The target was a Knr4/Smi1-like domain-containing protein from Shewanella.

Target sequence: MDMVNEMIAQMSSYWSTPKVAIHRGAEIPFKLRCSFFDGVEEYRLSGITANLPLEAKEFYLATDGATLFKDDKYGQWGLKIYCLDEIADATNRYQSERISDALEGDLIIGEFVGDSDYLLLRCNLKSADFGSVVIVSAIDSRIDWDVVAADLGIFLRKFNSFQGDKYWEIT

Starting nanobody, numbered sequentially along the chain: QVQLQESGGGLVQPGGSLRLSCAASGFLISYNLMRWYRQAPGEEREFVAFIKGLGGKTNYADSVKGRFTISRDNGKNTLYLQMNSLKPEDTAVYFCVASQGAGKDSWGQGTQVTVSS

The two are predicted to dock like this:
């Protein structure tokens, strides 16, 4: 089983109902839950980009988007990974909003609730960063954005191991 | 329902100080990106300062760096902006802003700051 499917299975098993989470050594004041959906048919993947990284293909074949670590109390925490049909519009909005930051091959696959950051996947085969996962900061220029994982599988593993904490922001 | 209420604005002479408050309800400010923006008449809204959720990283617009301090009291669920060495160009309506997701923010109604020359 690849890392993407392994992580989806683990999160589906444990986080299917709201659970207590520990962030930075302390219990947070709300419970967190993950939700998943049916996967897409393979031929739909070509409608996004010709250069979709393997781990992203594995993700969408397993689940058409996800809600990861959503809080059960205020709706202020969590990561929404977009379904396939949302990606084009989200990427177009990002490109128009962030003209000076956007690069060829940027694909917006999700958004964080509490800080308006995006989850960005690098989809440019000509770039050494192909397949990497980047946080689009709502408040910083691209030079200061965090590259948080070499691929989506690694991102899911780290994000799960930190129980939905933004591990790239921990000092 | 998220609500943000600014207070502490007023008329102040150049070189003076004010402390703005933003009382928040319906969410915990310690887990959200919180910002101050300002808007002078006929101008676009301008970023002033932010404080990130956990960890509390702060930053400021260049025009206010060294004069303004963003802070919060998590127990009171209240955001602050300490404004020192005020200048006439700081005259604006000041808004407290809470992030609620990409492209979606909650804004307070604002509080007027007037720095008389």
């Amino acid at each position: 089983m690849d890392m993407v499917n392994e992580m989806i299975a683990q999160m589906s098993s444990y986080w299917s109902t709201p659970k207590v989470a520990i962030h930075r050594g302390a219990e947070i004041p709300f419970k967190l839950r993950c939700s998943f959906f049916d996967g897409v048919e393979e031929y739909r993947l070509s409608g996004i980009t010709a250069n979709l990284p393997l781990e992203a293909k594995e993700f969408y074949l397993a689940t058409d988007g996800a809600t990861l670590f959503k809080d059960d109390k205020y709706g202020q925490w969590g990561l929404k990974i977009y379904c396939l049909d949302e990606i084009a519009d989200a990427t177009n909005r990002y490109q128009s909003e962030r003209i000076s930051d956007a690069l060829e091959g940027d694909l917006i696959i999700g958004e964080f609730v509490g800080d308006s950051d995006y989850l960005l996947l690098r989809c440019n085969l000509k770039s050494a960063d192909f397949g990497s996962v980047v946080i689009v900061s709502a408040i910083d220029s691209r030079i200061d954005w965090d590259v948080v994982a070499a691929d989506l599988g690694i991102f899911l593993r780290k994000f799960n191991s930190f129980q939905g904490d933004k591990y790239w922001e921990i000092t | 329902q998220v609500q943000l209420q600014e207070s502490g604005g007023g008329l102040v002479q150049p070189g003076g100080s004010l402390r703005l408050s933003c009382a928040a309800s319906g969410f915990l400010i310690s887990y959200n990106l919180m910002r101050w923006y300002r808007q002078a008449p006929g101008e676009e809204r301008e970023f002033v300062a932010f404080i990130k959720g956990l960890g509390g990283k702060t930053n400021y617009a260049d025009s206010v760096k060294g004069r303004f301090t963003i802070s919060r009291d998590n127990g009171k669920n209240t955001l602050y902006l300490q404004m020192n060495s005020l200048k006439p160009e700081d005259t604006a309506v000041y808004f407290c802003v809470a992030s609620q997701g990409a492209g979606k923010d909650s804004w307070g109604q604002g509080t007027q700051v007037t720095v008389s020359s």

All structures, gains, losses and neutral effects described here were computed rather than measured.

Round 1 made the change A102P in the binder's CDR3, where alanine lay against target E111 and Y118. With proline introduced, the predicted verdict for binding was improvement, and the variant became the parent. Proline kept those contacts and added target S116, while binder K104 formed a salt bridge with target E111. The rigid ring probably steadied the loop.

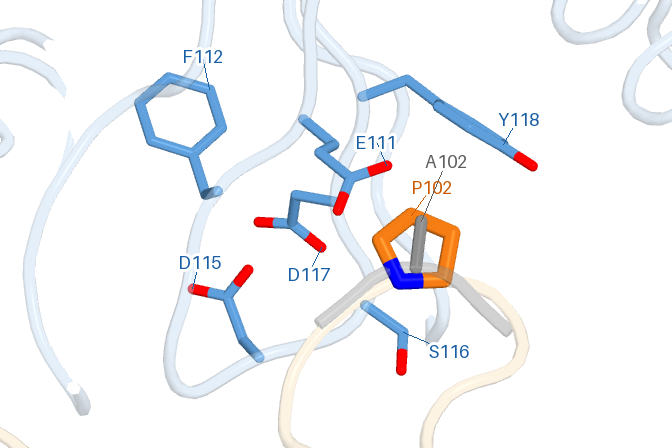
A102P near target E111, S116 and Y118, with the old side chain gray, the new one orange and target residues blue. Only one of the repeated predictions is pictured each time, with dashes for its possible hydrogen bonds; the text goes by what most predictions agree on, which may be fewer bonds.

Round 2 tried L28H/G101Y/P102Q. L28 touched target P29, Y74 and Q76, G101 grazed the surface, and P102 held its new contacts. The variant's predicted affinity came out behind the parent's. Histidine added a hydrogen bond to target Y74 and tyrosine reached target V113, but glutamine made little contact and the K104 salt bridge disappeared. Those losses may have outweighed the gains.

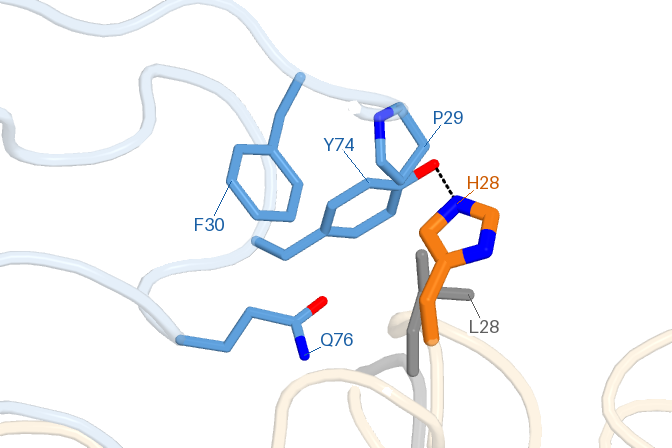
L28H beside target P29, F30, Y74 and Q76.

Round 3 made L54A, shortening a CDR2 side chain that rested on target R24. The modelled bond with the target was about as strong as in the parent, which was retained. Alanine only brushed R24, and binder K52 gained a salt bridge with target D117. The leucine contact seemed dispensable or readily offset.

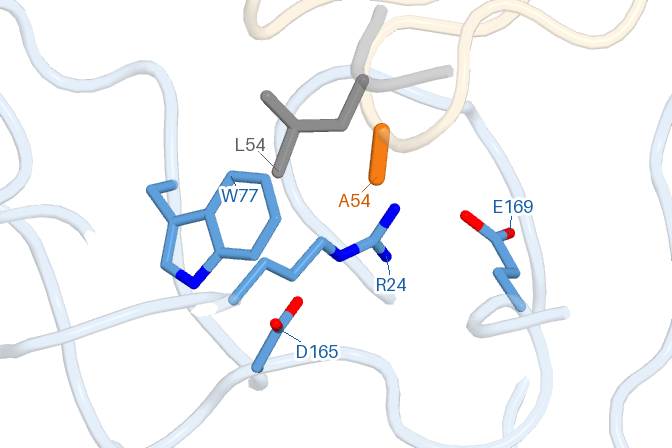
L54A near target R24, W77 and E169.

Round 4 combined G26K/L28I/K57R. G26 and K57 had scarcely reached target Y74 and D140, respectively, while L28 lay on target P29 and Y74. With these changes, predicted binding appeared enhanced, and all were carried forward. K26 settled on target Y74, binder I28 added target F30, and R57 formed a salt bridge with target D140. Binder N32 also gained hydrogen bonds to the target backbone. Better hydrophobic fit and charge pairing were both plausible causes, but neither was isolated.

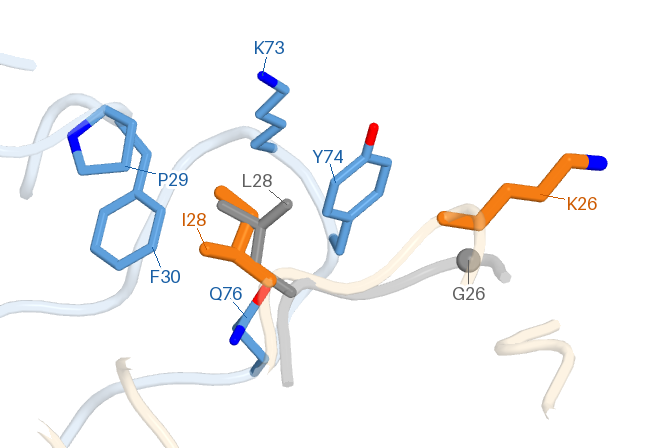
L28I and G26K beside target P29, F30 and Y74.

Round 5 tried L33F. This leucine lay against target D115 and I139 and shared a backbone hydrogen bond with target G114. The computed verdict for binding was impairment. Phenylalanine kept those contacts and added target S116, but binder N32 and G101 lost existing hydrogen bonds as others formed. The larger ring probably displaced its neighbors.

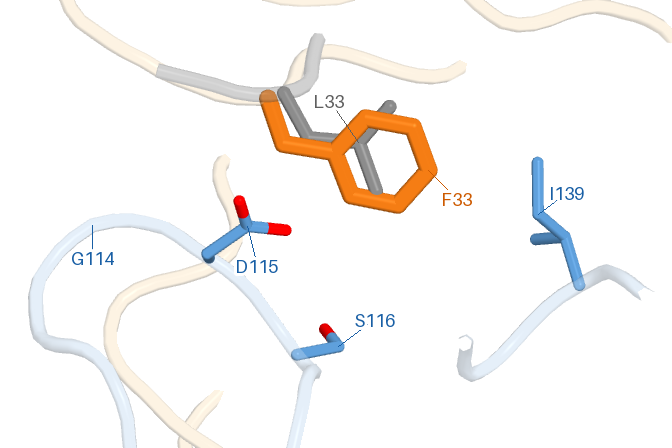
L33F among target G114, D115, S116 and I139.

Round 6 paired G55L/P102S, replacing a glycine that grazed target R24 and the proline on target E111, S116 and Y118. Predicted affinity came out far behind the parent's. Leucine found little to touch. Serine hydrogen-bonded to target E111, but the proline's packing and the K104 salt bridge were gone. Either change could also have disturbed its loop's shape.

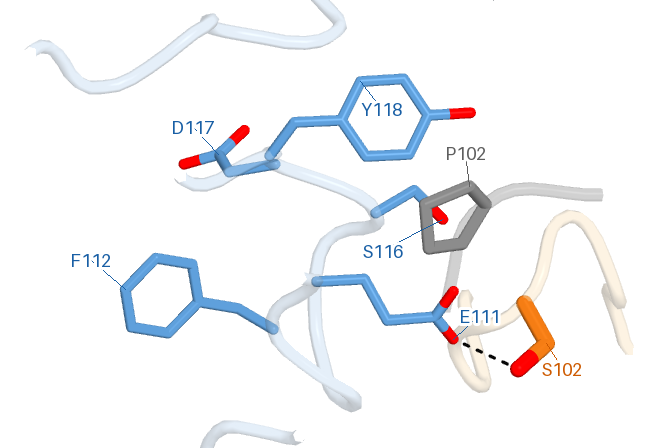
P102S near target E111, S116 and Y118.

Round 7 tested F27Q/G55Y, where F27 rested on target Q76 and G55 lay near target R24. The modelled bond was much weaker than in the parent. Q27 contacted target Y74 and Q76, and Y55 reached target R24. However, binder K26 left target Y74 and binder I28 left target P29 and F30, suggesting that CDR1 had been partly unseated.

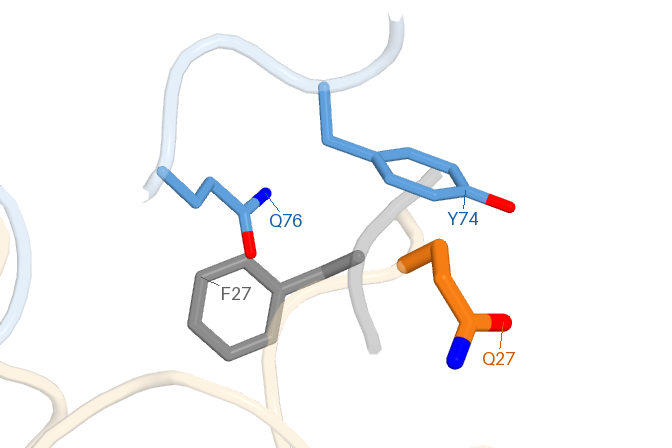
F27Q beside target Y74 and Q76.

Round 8 made S99Y, enlarging a CDR3 residue that sat against target D115. In its presence, predicted binding appeared greatly diminished. Tyrosine spread across target G114, D115 and S116, while binder G101 lost its hydrogen bonds to target V113 and S116. The ring probably crowded a spot where the backbones needed to lie close.

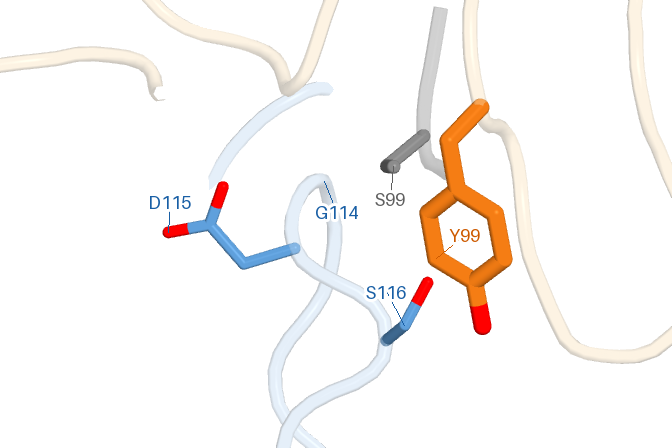
S99Y beside target G114, D115 and S116.

Round 9 introduced I28F/Y31R/K52F. Binder I28 and Y31 together covered target I28, P29, F30, Y74 and W77, while K52 touched target I139 and paired with target E169. The predicted verdict was severe impairment. The variant could not be placed reliably, so its contacts offered no explanation. Putting charge on a hydrophobic patch and removing a salt bridge were both possible causes.

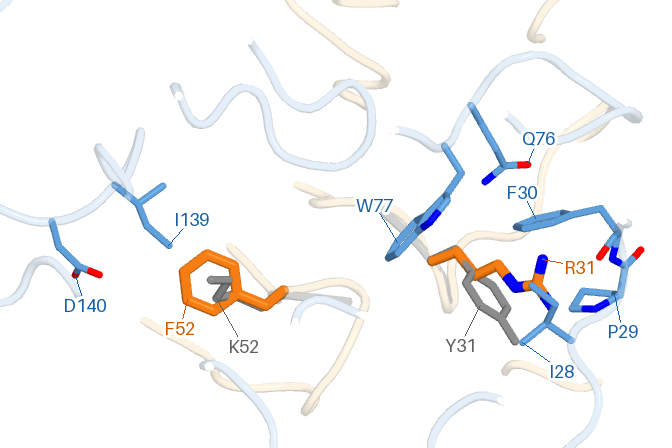
Y31R and K52F laid onto the parent's pose, near target P29, F30, W77 and I139.

Round 10 tried Y31W/L33M/G101Y. Y31 occupied that hydrophobic patch, L33 lay on target D115 and I139, and the G101 backbone bonded to target V113 and S116. Computed affinity fell far behind the parent's. Tryptophan and methionine kept their predecessors' partners, whereas Y101 traded the V113 hydrogen bond for packing. Binder N32 lost its bonds to the target backbone, and K104 its salt bridge. The combined bulk may have strained the fit.

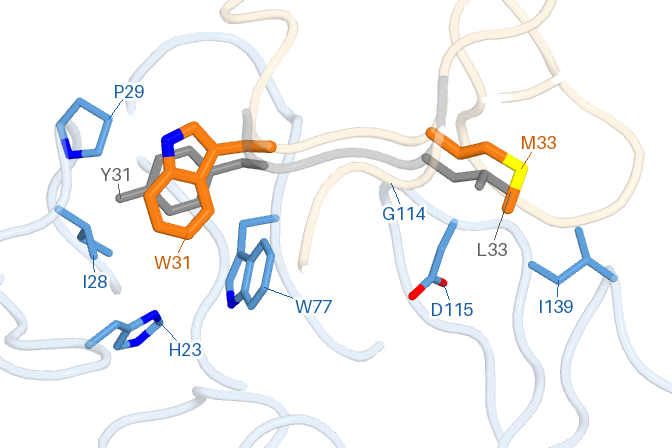
Y31W and L33M near target P29, W77, D115 and I139.

Round 11 combined L33F/L54V, replacing the leucine on target D115 and I139 and the one on target R24. The predicted bond was weaker than in the parent. F33 again reached target S116 and valine added target W77, but binder N32 lost its hydrogen bonds to target Q76 and G114. Given round 5, phenylalanine was the likelier cause.

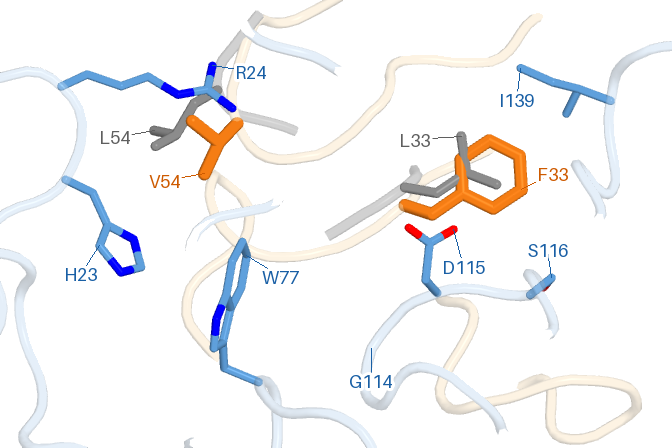
L33F and L54V near target R24, W77, S116 and I139.

Round 12 tested I28P/R57S. Binder I28 lay on target P29, F30 and Y74, and R57 paired with target D140. With both replaced, modelled binding appeared sharply diminished. Proline lost P29 and F30, and serine made no lasting contact. Giving up hydrophobic packing and a salt bridge together probably explained the drop.

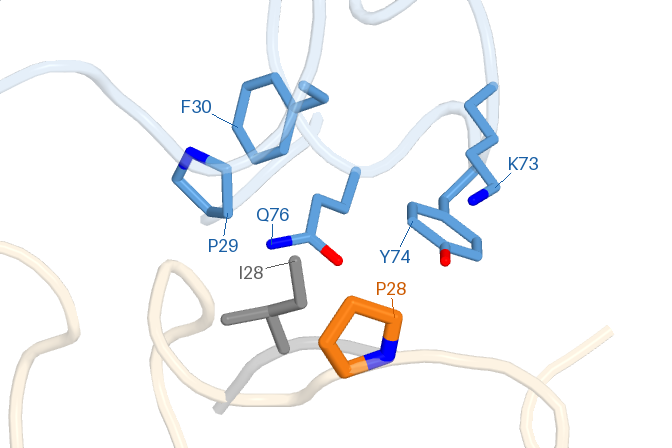
I28P beside target P29, F30 and Y74.

Round 13 made K104R at the lysine paired with target E111. The predicted verdict was essentially no change, and the parent stood. Arginine formed the same salt bridge, suggesting that either long, positive side chain could serve.

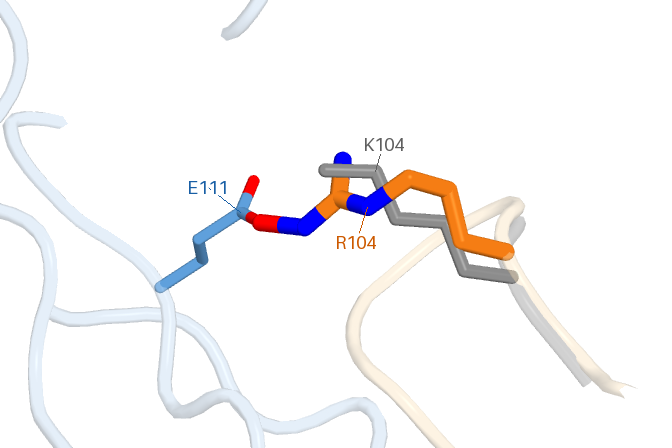
K104R beside target E111.

Round 14 tried P102N alone, replacing the proline on target E111, S116 and Y118. Expected affinity came out behind the parent's. Asparagine retained only E111, and the K104 salt bridge broke, as it had in the glutamine and serine variants. This supported the idea that proline both filled the site and positioned the loop.

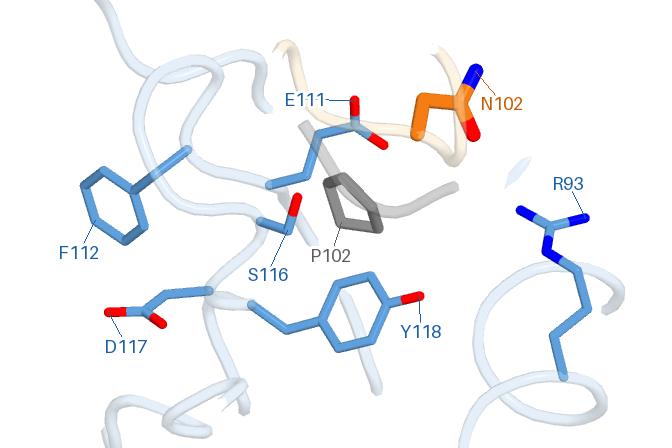
P102N near target E111, S116 and Y118.

Round 15 combined Y31F/S99Y/G101I. Y31 covered the hydrophobic patch, S99 touched target D115, and G101 bonded to target V113 and S116. The modelled bond was weaker than in the parent. F31 preserved the patch contacts and Y99 added target S116 and A138, but I101 lacked the V113 hydrogen bond and the K104 salt bridge was lost. The penalty was milder than for S99Y alone, so the accompanying changes may have helped accommodate the tyrosine.

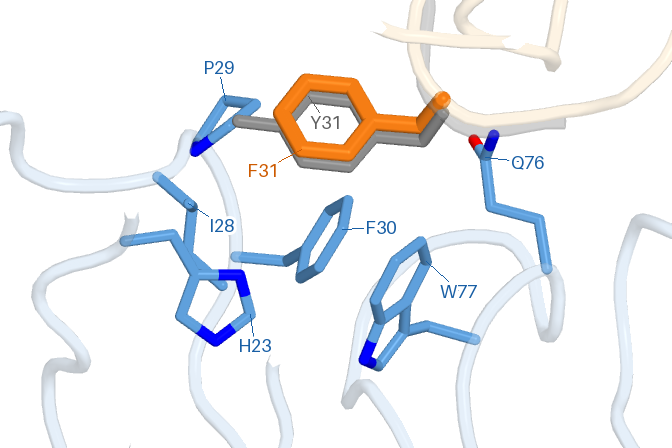
Y31F against target I28, P29, F30 and W77.

Round 16 introduced F27W/Y31V/Q100R. F27 rested on target Q76, Y31 filled the patch, and Q100 skimmed target V113 and S116. Predicted binding appeared greatly diminished. The binder shifted: W27 took up target P29 and Y74, binder I28 lost its packing, V31 met only target Q76, and R100 made glancing contacts. Valine was perhaps too small to anchor CDR1, though tryptophan could also have pushed it aside.

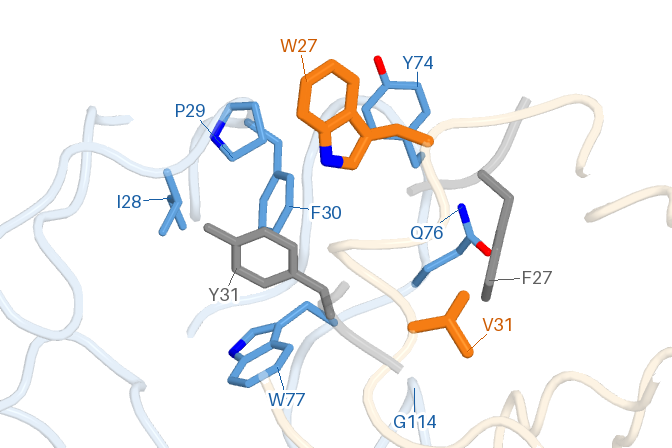
Y31V and F27W near target P29, Y74, Q76 and W77.

Round 17 tested K26G/S99A, at residues touching target Y74 and D115, respectively. The computed verdict was no appreciable change, and the parent was kept. Glycine largely released Y74, while alanine stayed on D115. Unless their effects cancelled, neither the lysine side chain nor the serine hydroxyl seemed important.

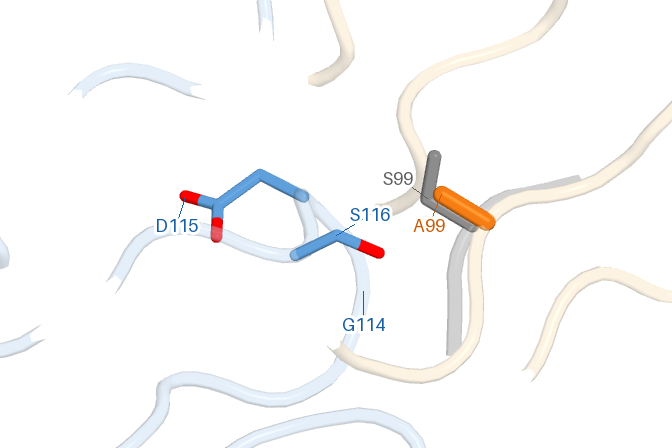
S99A beside target G114, D115 and S116.

Round 18 paired G53S/S99A. G53 had no stable partner, and S99 touched target D115. Predicted affinity came out ahead of the parent's, and both changes were kept. S53 and the binder's L33 backbone formed hydrogen bonds to target D115, while A99 only grazed the surface. Since S99A had brought no evident gain in round 17, the new serine was the likelier contributor, although it was never tested alone.

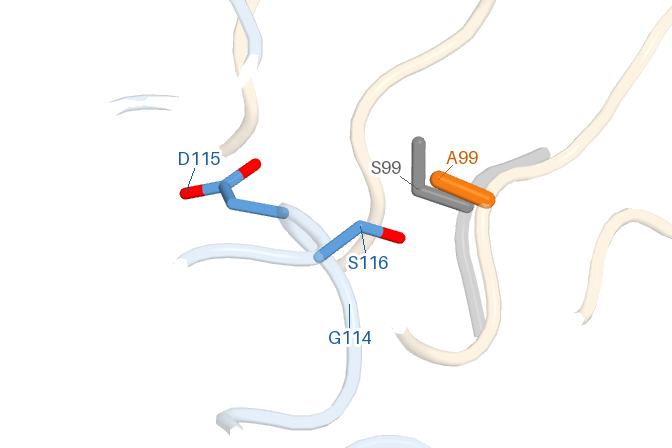
S99A near target G114, D115 and S116.

The best design carried G26K/L28I/G53S/K57R/S99A/A102P. It had a confidently modelled interface and was predicted to bind far better than the starting nanobody.

Final sequence: QVQLQESGGGLVQPGGSLRLSCAASKFIISYNLMRWYRQAPGEEREFVAFIKSLGGRTNYADSVKGRFTISRDNGKNTLYLQMNSLKPEDTAVYFCVAAQGPGKDSWGQGTQVTVSS

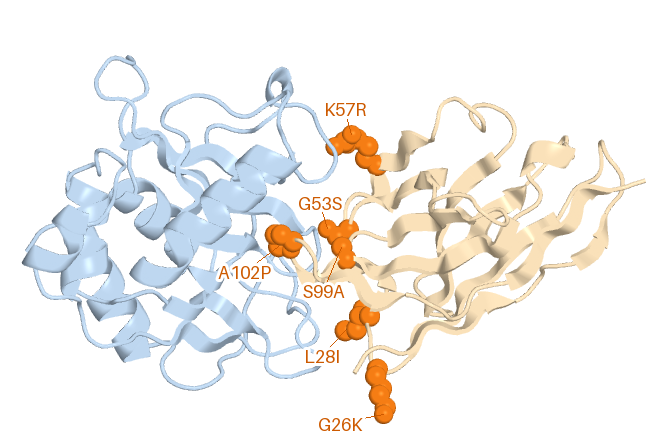
The final complex, with the target pale blue, the binder pale orange and side chains that differ from the start as orange spheres.

The predictions favored a binder that covered target P29, F30, Y74 and W77 with hydrophobic CDR1 side chains: isoleucine at 28 and an aromatic residue at 31. Along target G114 to S116, they favored a close, hydrogen-bonded fit, with binder N32 and L33, serine at 53, a small residue at 99 and glycine at 101. Proline at binder 102 suited target E111, S116 and Y118, and binder F50 helped cover target I139. Positive side chains at binder 52, 57 and 104 matched target E169, D140 and E111, respectively, while binder positions 26 and 54 seemed tolerant.

The predictions disfavored added bulk at binder 33 and 99, polar replacements for P102, and combinations that replaced G55 or G101 or pulled CDR1 off the hydrophobic patch. New side-chain contacts generally failed to pay when they displaced established packing, backbone hydrogen bonds or salt bridges.